Designing a nanobody against a RelE/ParE family toxin

A phenylalanine in a loop near the target's C-terminus lies against the side of the starting nanobody, where framework and binding loops meet. The target is a RelE/ParE family toxin from a bacterial type II toxin-antitoxin system.

Target sequence: MAYRIQFTRDGLKDAKALPRNVKNSLARELKAILARNPTSSSEALREPLAGWRTFHWGKYRVVFKLYDDLQIIAVAGIGKHSSHAIQDIYKRLEELAKTGRLAEKIVAALRGFSESEK

Starting nanobody: QVQLVESGGGLVQAGGSLRLSCAASGFTEDVWRMEWYRQAPGKEREGVASIWTGGHGTRYADSVKGRFTISRDNAKNTVYLQMNSLKPEDTAVYYCNVQAGGLFEEPKNYWGQGTQVTVSA

Here is the predicted structure of the unmutated complex.
């Protein structure tokens, strides 16, 4: 049973900024590999991002959190594996972890009806 | 072309049962979830039941819990609403909603035409 991939606003922004050929190839890989085997195909991150995971695809990293009760993968960032790009992703995700709101907002939205979430 | 074909509505006595169906076809993108809504005269449209395509995360409005069951047949790409112990308060037009979209896109909502359910005292 494949997991549902959802994006945070920032994660979706990262995905949309990818070159078209990269975006298409990554979408196939996310569906074929990550969605089917999210734990075995990814690695847990350490402090300060404990509770988050990373999926490695070529020079790209996809940073996400698992919600097993909903079978959902919440992607919060996509970036190239370099010291600069990784640090920028980690800074952004560290701010998300401090607020907590964005990941919880996505989960709350997914637990309610699509039209009546407000 | 996307099509949502609803069926199974009608007139039934209080305490009776109906089974609604919504056959979904023509989607070229992933279906994210399928839902039933209803709108009674003079009231706002409300969510009734929801099911994710992964098979988990069914949800029900409080007013229908224990009486209504949402299910899906993946082979037929069809969602069902089994409505038991019907009450006059369940009288409404029932709408199928399908949320679908590409992986990197905002999801779109698709609506059926609605099917009338009338529960007489």
């Amino acid at each position: 049973m494949a997991y549902r991939i959802q994006f945070t606003r920032d994660g979706l922004k990262d995905a949309k900024a990818l070159p078209r050929n990269v975006k298409n190839s990554l979408a196939r890989e996310l569906k074929a590999i990550l969605a089917r085997n999210p734990t075995s195909s990814s690695e847990a991150l350490r402090e300060p991002l404990a509770g988050w995971r990373t999926f490695h695809w070529g020079k790209y990293r996809v940073v996400f959190k698992l919600y097993d009760d909903l079978q959902i993968i919440a992607v919060a960032g996509i970036g190239k594996h370099s010291s600069h790009a990784i640090q920028d992703i980690y800074k952004r995700l560290e701010e998300l972890a401090k607020t907590g709101r964005l990941a919880e907002k996505i989960v709350a939205a997914l637990r309610g009806f699509s039209e009546s979430e407000k | 072309q996307v099509q949502l074909v609803e069926s199974g509505g009608g007139l039934v006595q209080a305490g009776g049962s109906l089974r609604l169906s919504c056959a979904a076809s023509g989607f070229t993108e992933d279906v994210w979830r399928m839902e039933w809504y209803r709108q009674a005269p003079g009231k706002e449209r409300e969510g009734v039941a929801s099911i994710w395509t992964g098979g988990h995360g069914t949800r029900y409005a409080d007013s229908v819990k224990g009486r209504f069951t949402i299910s899906r047949d993946n082979a037929k790409n069809t969602v069902y609403l089994q409505m038991n112990s019907l009450k006059p308060e369940d009288t409404a037009v029932y709408y199928c909603n399908v949320q679908a979209g590409g992986l990197f896109e905002e999801p779109k909502n698709y609506w059926g035409q609605g099917t009338q359910v009338t529960v007489s005292a």

Residues are numbered sequentially along each chain, without an antibody numbering scheme. All structures and binding changes here are computed from modelled interfaces, and none is measured.

That phenylalanine, F113, belongs to the target's tail, L110 to E115, which meets the nanobody's framework and binding loops (CDRs). The binder's W32 and W52 rest on the target's strand residue R4. From CDR3, L103 and F104 reach a largely nonpolar patch between that strand and the target's helices. Each candidate is built on the best design so far and compared with it.

What happens when L103E+F104L changes both of those CDR3 residues? The pair is predicted to diminish binding. L103 had rested on the target's I5, F7, A27, L30 and K31, and F104 on F7, A15, K23, A27 and L30. The candidate cannot be placed reliably. Burying a charge and losing a ring could both be costly, but their effects cannot be separated.

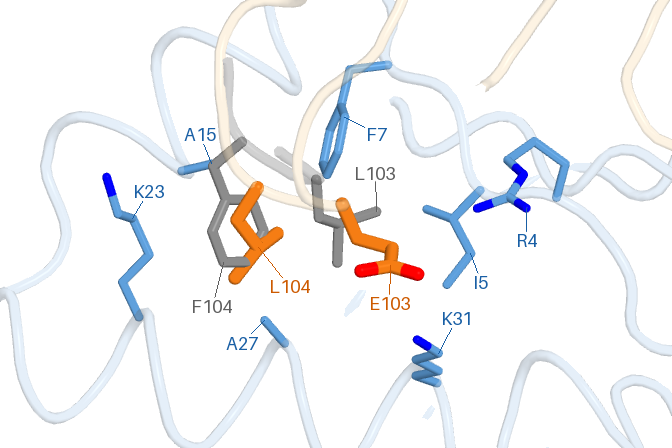
L103E+F104L near target F7, A15, A27 and K31, with old side chains gray, new ones orange and target residues blue. Here and below, any dashes link polar atoms that lie close in one sampled model; a bond that most other predictions lack is treated as absent in the text.

How does L103F fare? It is predicted to boost binding and is carried forward. The ring touches the same target residues as leucine, perhaps covering them more fully. Elsewhere, the binder's N97 and N109 gain hydrogen bonds to target S114, while its D30 loses a salt bridge to K31 and its F104 leaves L30. The benefit may therefore be partly indirect.

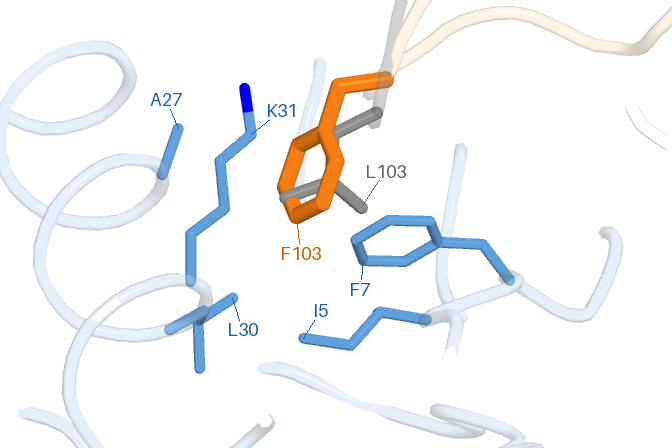
L103F with target I5, F7, A27, L30 and K31.

What does S50D do in CDR2? Predicted binding diminishes. Serine and aspartate both lie against the target's F113, so the contacts do not explain the drop. Plausibly, a carboxylate pays to shed water beside a ring that offers no compensating charge.

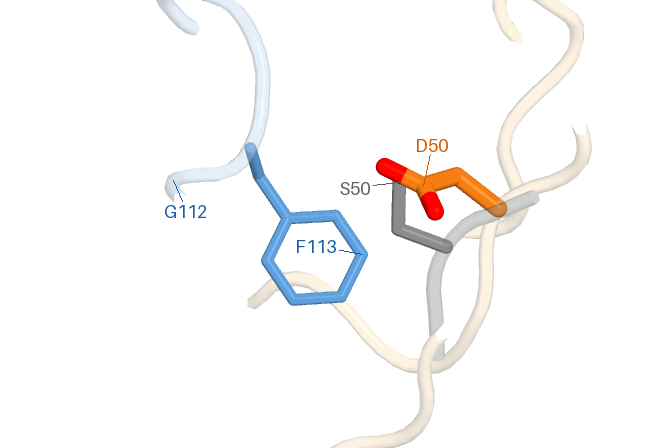
S50D beside target G112 and F113.

What about Q99Y in CDR3? This substitution is predicted to diminish binding. Like glutamine, tyrosine only grazes the target's S114. The binder's R33 gains a hydrogen bond to the L110 backbone, but its Y37 loses one to S114 and its W52 leaves Q6 and I72. The ring seems to disturb its neighbours without finding a partner.

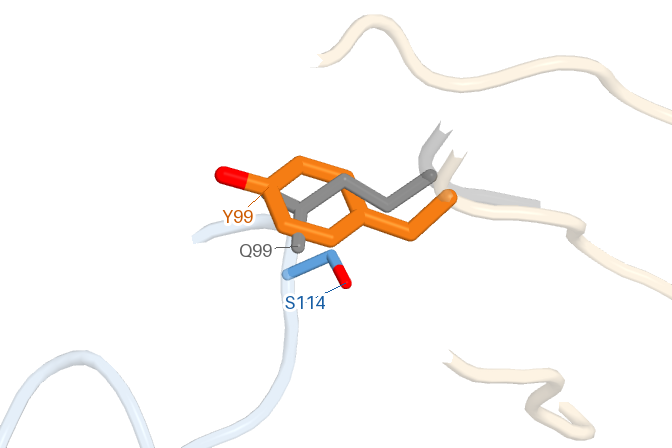
Q99Y next to target S114.

How does the binder respond to A49M+S50L+T53M+Q99W? The model predicts diminished binding. Framework position 49 still only brushes the target's F113, position 50 stays against it, and M53 gives up threonine's faint contact with R4. W99 now presses on target S114, while the binder's R33 loses its packing there and its E35 loses both a hydrogen bond to that backbone and contact with F113. Crowding around the tail is possible, though no single substitution can be blamed.

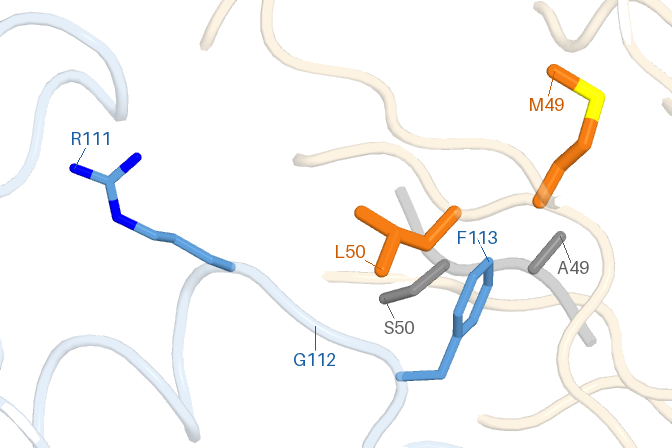
A49M and S50L near target R111, G112 and F113.

What comes of G47K+V48F+S50R+Q99D? Binding is predicted to diminish sharply, and no dependable complex emerges. Previously, the binder's S50 lay against target F113, framework residues G47 and V48 skimmed it, and Q99 skimmed S114. Two long, positive side chains near a nonpolar ring may be hard to accommodate, but the four changes are not tested apart here.

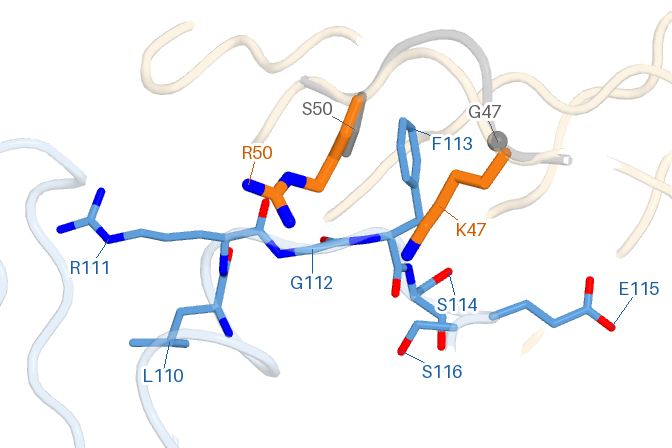
G47K and S50R, laid onto the earlier design's pose, with target L110 to S116.

What does F104P do to CDR3? It is predicted to diminish binding greatly. Phenylalanine had covered the target's F7, A15, K23 and A27, and with proline the binder's position becomes uncertain. Proline removes most of that surface and restricts the backbone, either of which could matter.

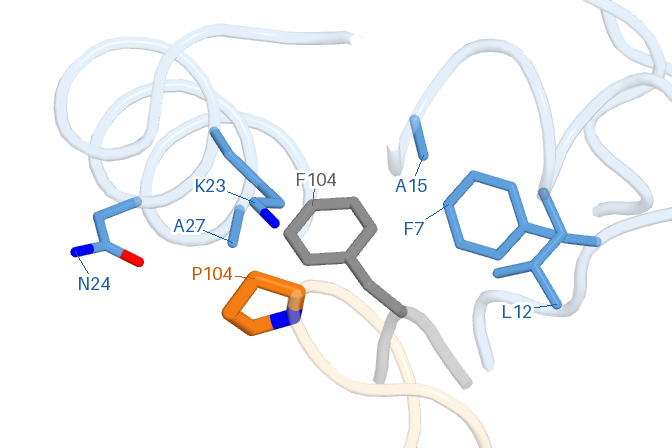
F104P with target F7, L12, A15, K23, N24 and A27.

And F104I, at the same position? Predicted binding again diminishes steeply, with no trustworthy pose to inspect. Isoleucine is hydrophobic, but it is shorter and branches near the backbone. This suggests that the surface between target F7 and K23 needs the reach and flat shape of a ring.

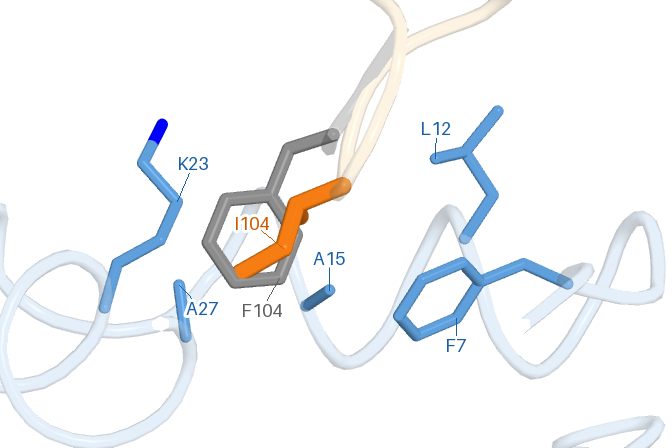
F104I with target F7, L12, A15, K23 and A27.

What follows from F103Q next door? The prediction is for greatly diminished binding. The ring's contacts with target I5, F7, A27, L30 and K31 give way to an unresolved arrangement. Glutamine has length, but its polar amide probably suits these mostly nonpolar surroundings poorly.

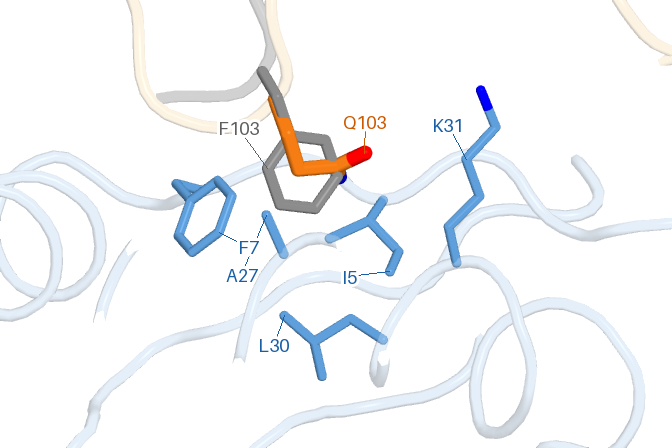
F103Q amid target I5, F7, A27, L30 and K31.

How does F103V compare? It too is predicted to diminish binding by a large margin, and the model cannot settle on a complex. Valine is nonpolar but probably too short to span the gap from target I5 and F7 to A27 and K31, which leucine and phenylalanine both manage.

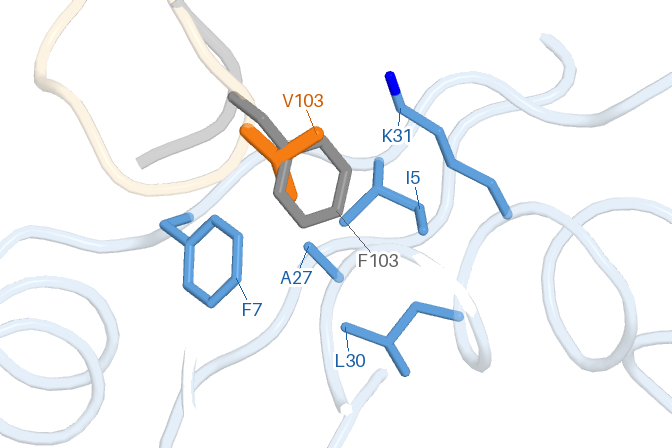
F103V against target I5, F7, A27, L30 and K31.

What is the effect of G47L+S50R? Together they are predicted to diminish binding. The binder's G47 had been at the edge of target F113 and its S50 against the ring, but the new pose is unreliable. Both candidates with arginine at 50 fare poorly, yet both also replace G47, so either position could be responsible.

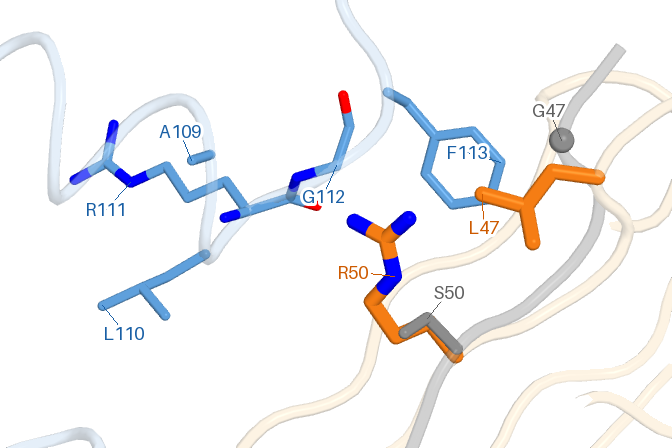
G47L and S50R alongside target A109 to F113.

What does G54R do in CDR2? It is predicted to boost binding and joins the best design so far. Glycine scarcely reached the target's M1, whereas arginine lies along M1 and R4 and hydrogen-bonds to the A2 backbone. That brings two positive charges close, but the binder's D30 gains a salt bridge to R4, which may offset the repulsion. The binder's T53 also gains a hydrogen bond to R4, although its H56 no longer rests on Q71 and its N97 loses the bond to S114.

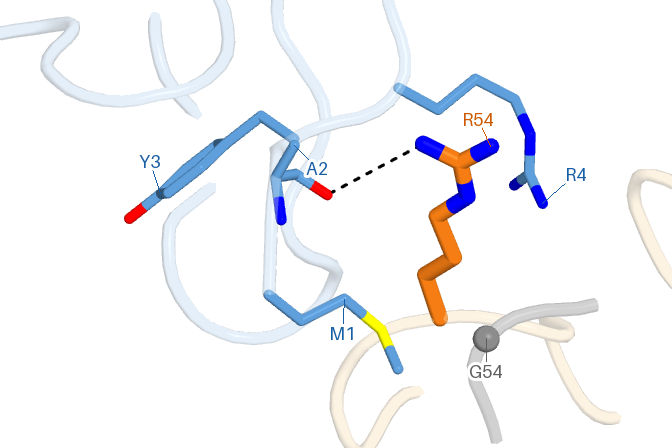
G54R with target M1, A2, Y3 and R4.

Where does R54K+G55S+Q99L+F103M lead? A large drop in binding is predicted. K54 keeps contact with target R4 but loses M1 and A2, and S55 lacks glycine's backbone hydrogen bond to Q71. L99 reaches target L110, and M103 keeps the ring's partners except L30. The whole binder shifts, making some new tail contacts while its R33 and E35 lose hydrogen bonds to the G112 and S114 backbones. The damage cannot be traced to one substitution.

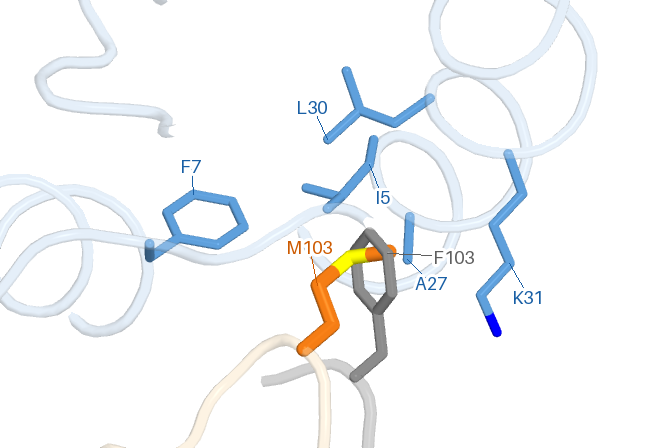
F103M with target I5, F7, A27, L30 and K31.

How does W52Y+N109S turn out? The model expects it to diminish binding. In CDR2, tryptophan had rested on the target's Q6, I72 and L110, whereas tyrosine rests on L70 and I72 and hydrogen-bonds to the L110 backbone. In CDR3, S109 keeps asparagine's hydrogen bond to target E115 but loses its packing there and its bond to S114. The binder's T53 also loses its bond to R4. The smaller ring may cover less surface, though this is not isolated.

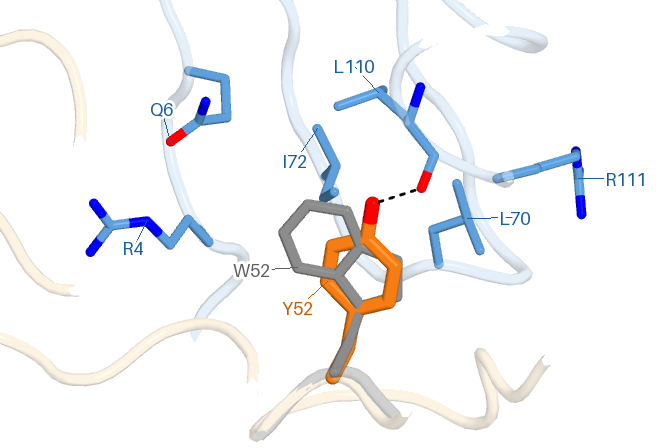
W52Y among target R4, Q6, L70, I72, L110 and R111.

What about S50L+G101S+F103L+P107S? This set is predicted to boost binding, and all four are kept. L50 puts a nonpolar side chain against target F113. In CDR3, two positions without steady contacts now approach target R4, with S101 forming a hydrogen bond and S107 just brushing it. The restored L103 touches target I5, F7, A27 and K31, but not L30. The binder's W32 gains contact with I72 and L110, while its E35 leaves F113. Credit belongs to the group, since S50L also appeared in a losing set and leucine alone had trailed phenylalanine at 103.

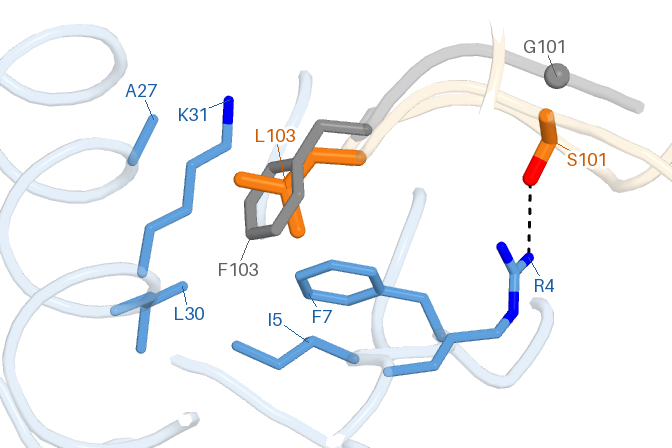
G101S and F103L with target R4, I5, F7, A27, L30 and K31.

What does F104Y+N109S do? Predicted binding gets a boost, and both substitutions are carried forward. Y104 keeps the ring's contacts with target F7, A15, K23 and A27, and adds hydrogen bonds to the K23 and A27 backbones. Position 109 trades a hydrogen bond to target S114 for one to E115. The binder's R45 loses a salt bridge to E115, and its E106 leaves L12. The tyrosine hydroxyl is an appealing explanation, as N109S also featured in a losing pair, but neither is tested alone.

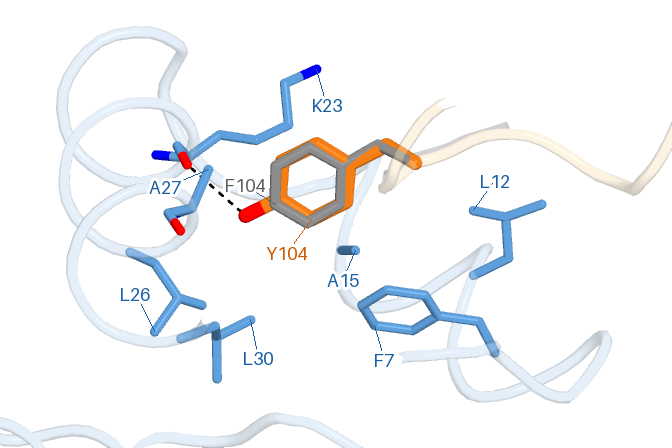
F104Y with target F7, L12, A15, K23, L26, A27 and L30.

What does V48F do in the framework? Predicted binding is essentially unchanged, so valine stays. Either side chain makes only a glancing contact with target F113, which suggests that extra bulk here adds little to the interface.

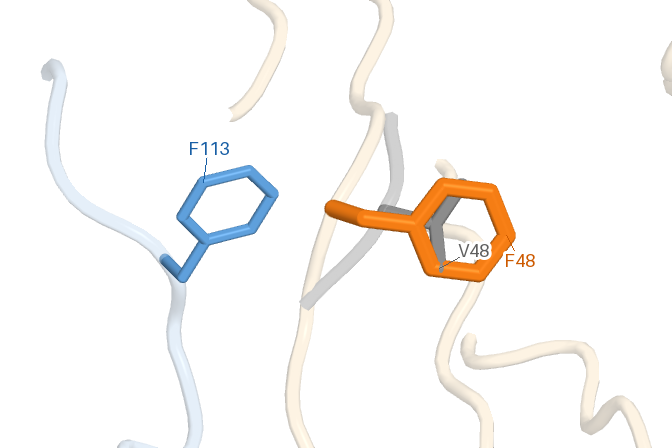
V48F near target F113.

The best design overall carries S50L+G54R+G101S+F104Y+P107S+N109S, with leucine back at 103. Its modelled interface is confident, and it is predicted to bind far better than the start.

Final nanobody: QVQLVESGGGLVQAGGSLRLSCAASGFTEDVWRMEWYRQAPGKEREGVALIWTRGHGTRYADSVKGRFTISRDNAKNTVYLQMNSLKPEDTAVYYCNVQASGLYEESKSYWGQGTQVTVSA

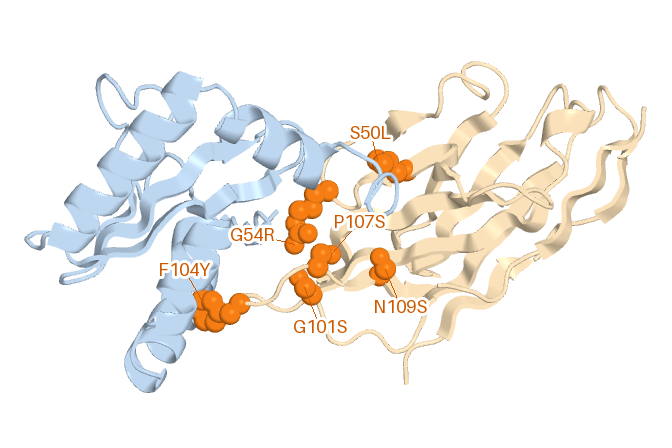
The final complex, with the target pale blue, the binder pale orange and side chains that differ from the start as orange spheres.

Above all, the predictions favor filling the patch around the target's F7 and A27. Binder position 103 suits leucine or phenylalanine, and 104 suits an aromatic ring, with tyrosine also able to hydrogen-bond to the helix backbone. Glutamine or valine at 103 and proline or isoleucine at 104 are best avoided.

At the target's N-terminus, the predictions favor arginine at binder position 54. In the best design, the binder's D30, W32 and S101 surround target R4 with a negative charge, a ring and a hydroxyl, while G55 bonds to Q71.

Along the target's tail, the modelled interface relies on hydrogen bonds, many to the backbone, from the binder's R33, E35, Y37, W52, R59, Q99 and S109. Beside target F113, the predictions favor an uncharged residue at binder position 50, such as serine or leucine. They argue against aspartate at 50 and tyrosine at 99 and, less certainly, against arginine at 50, bulk at 47 or replacing W52.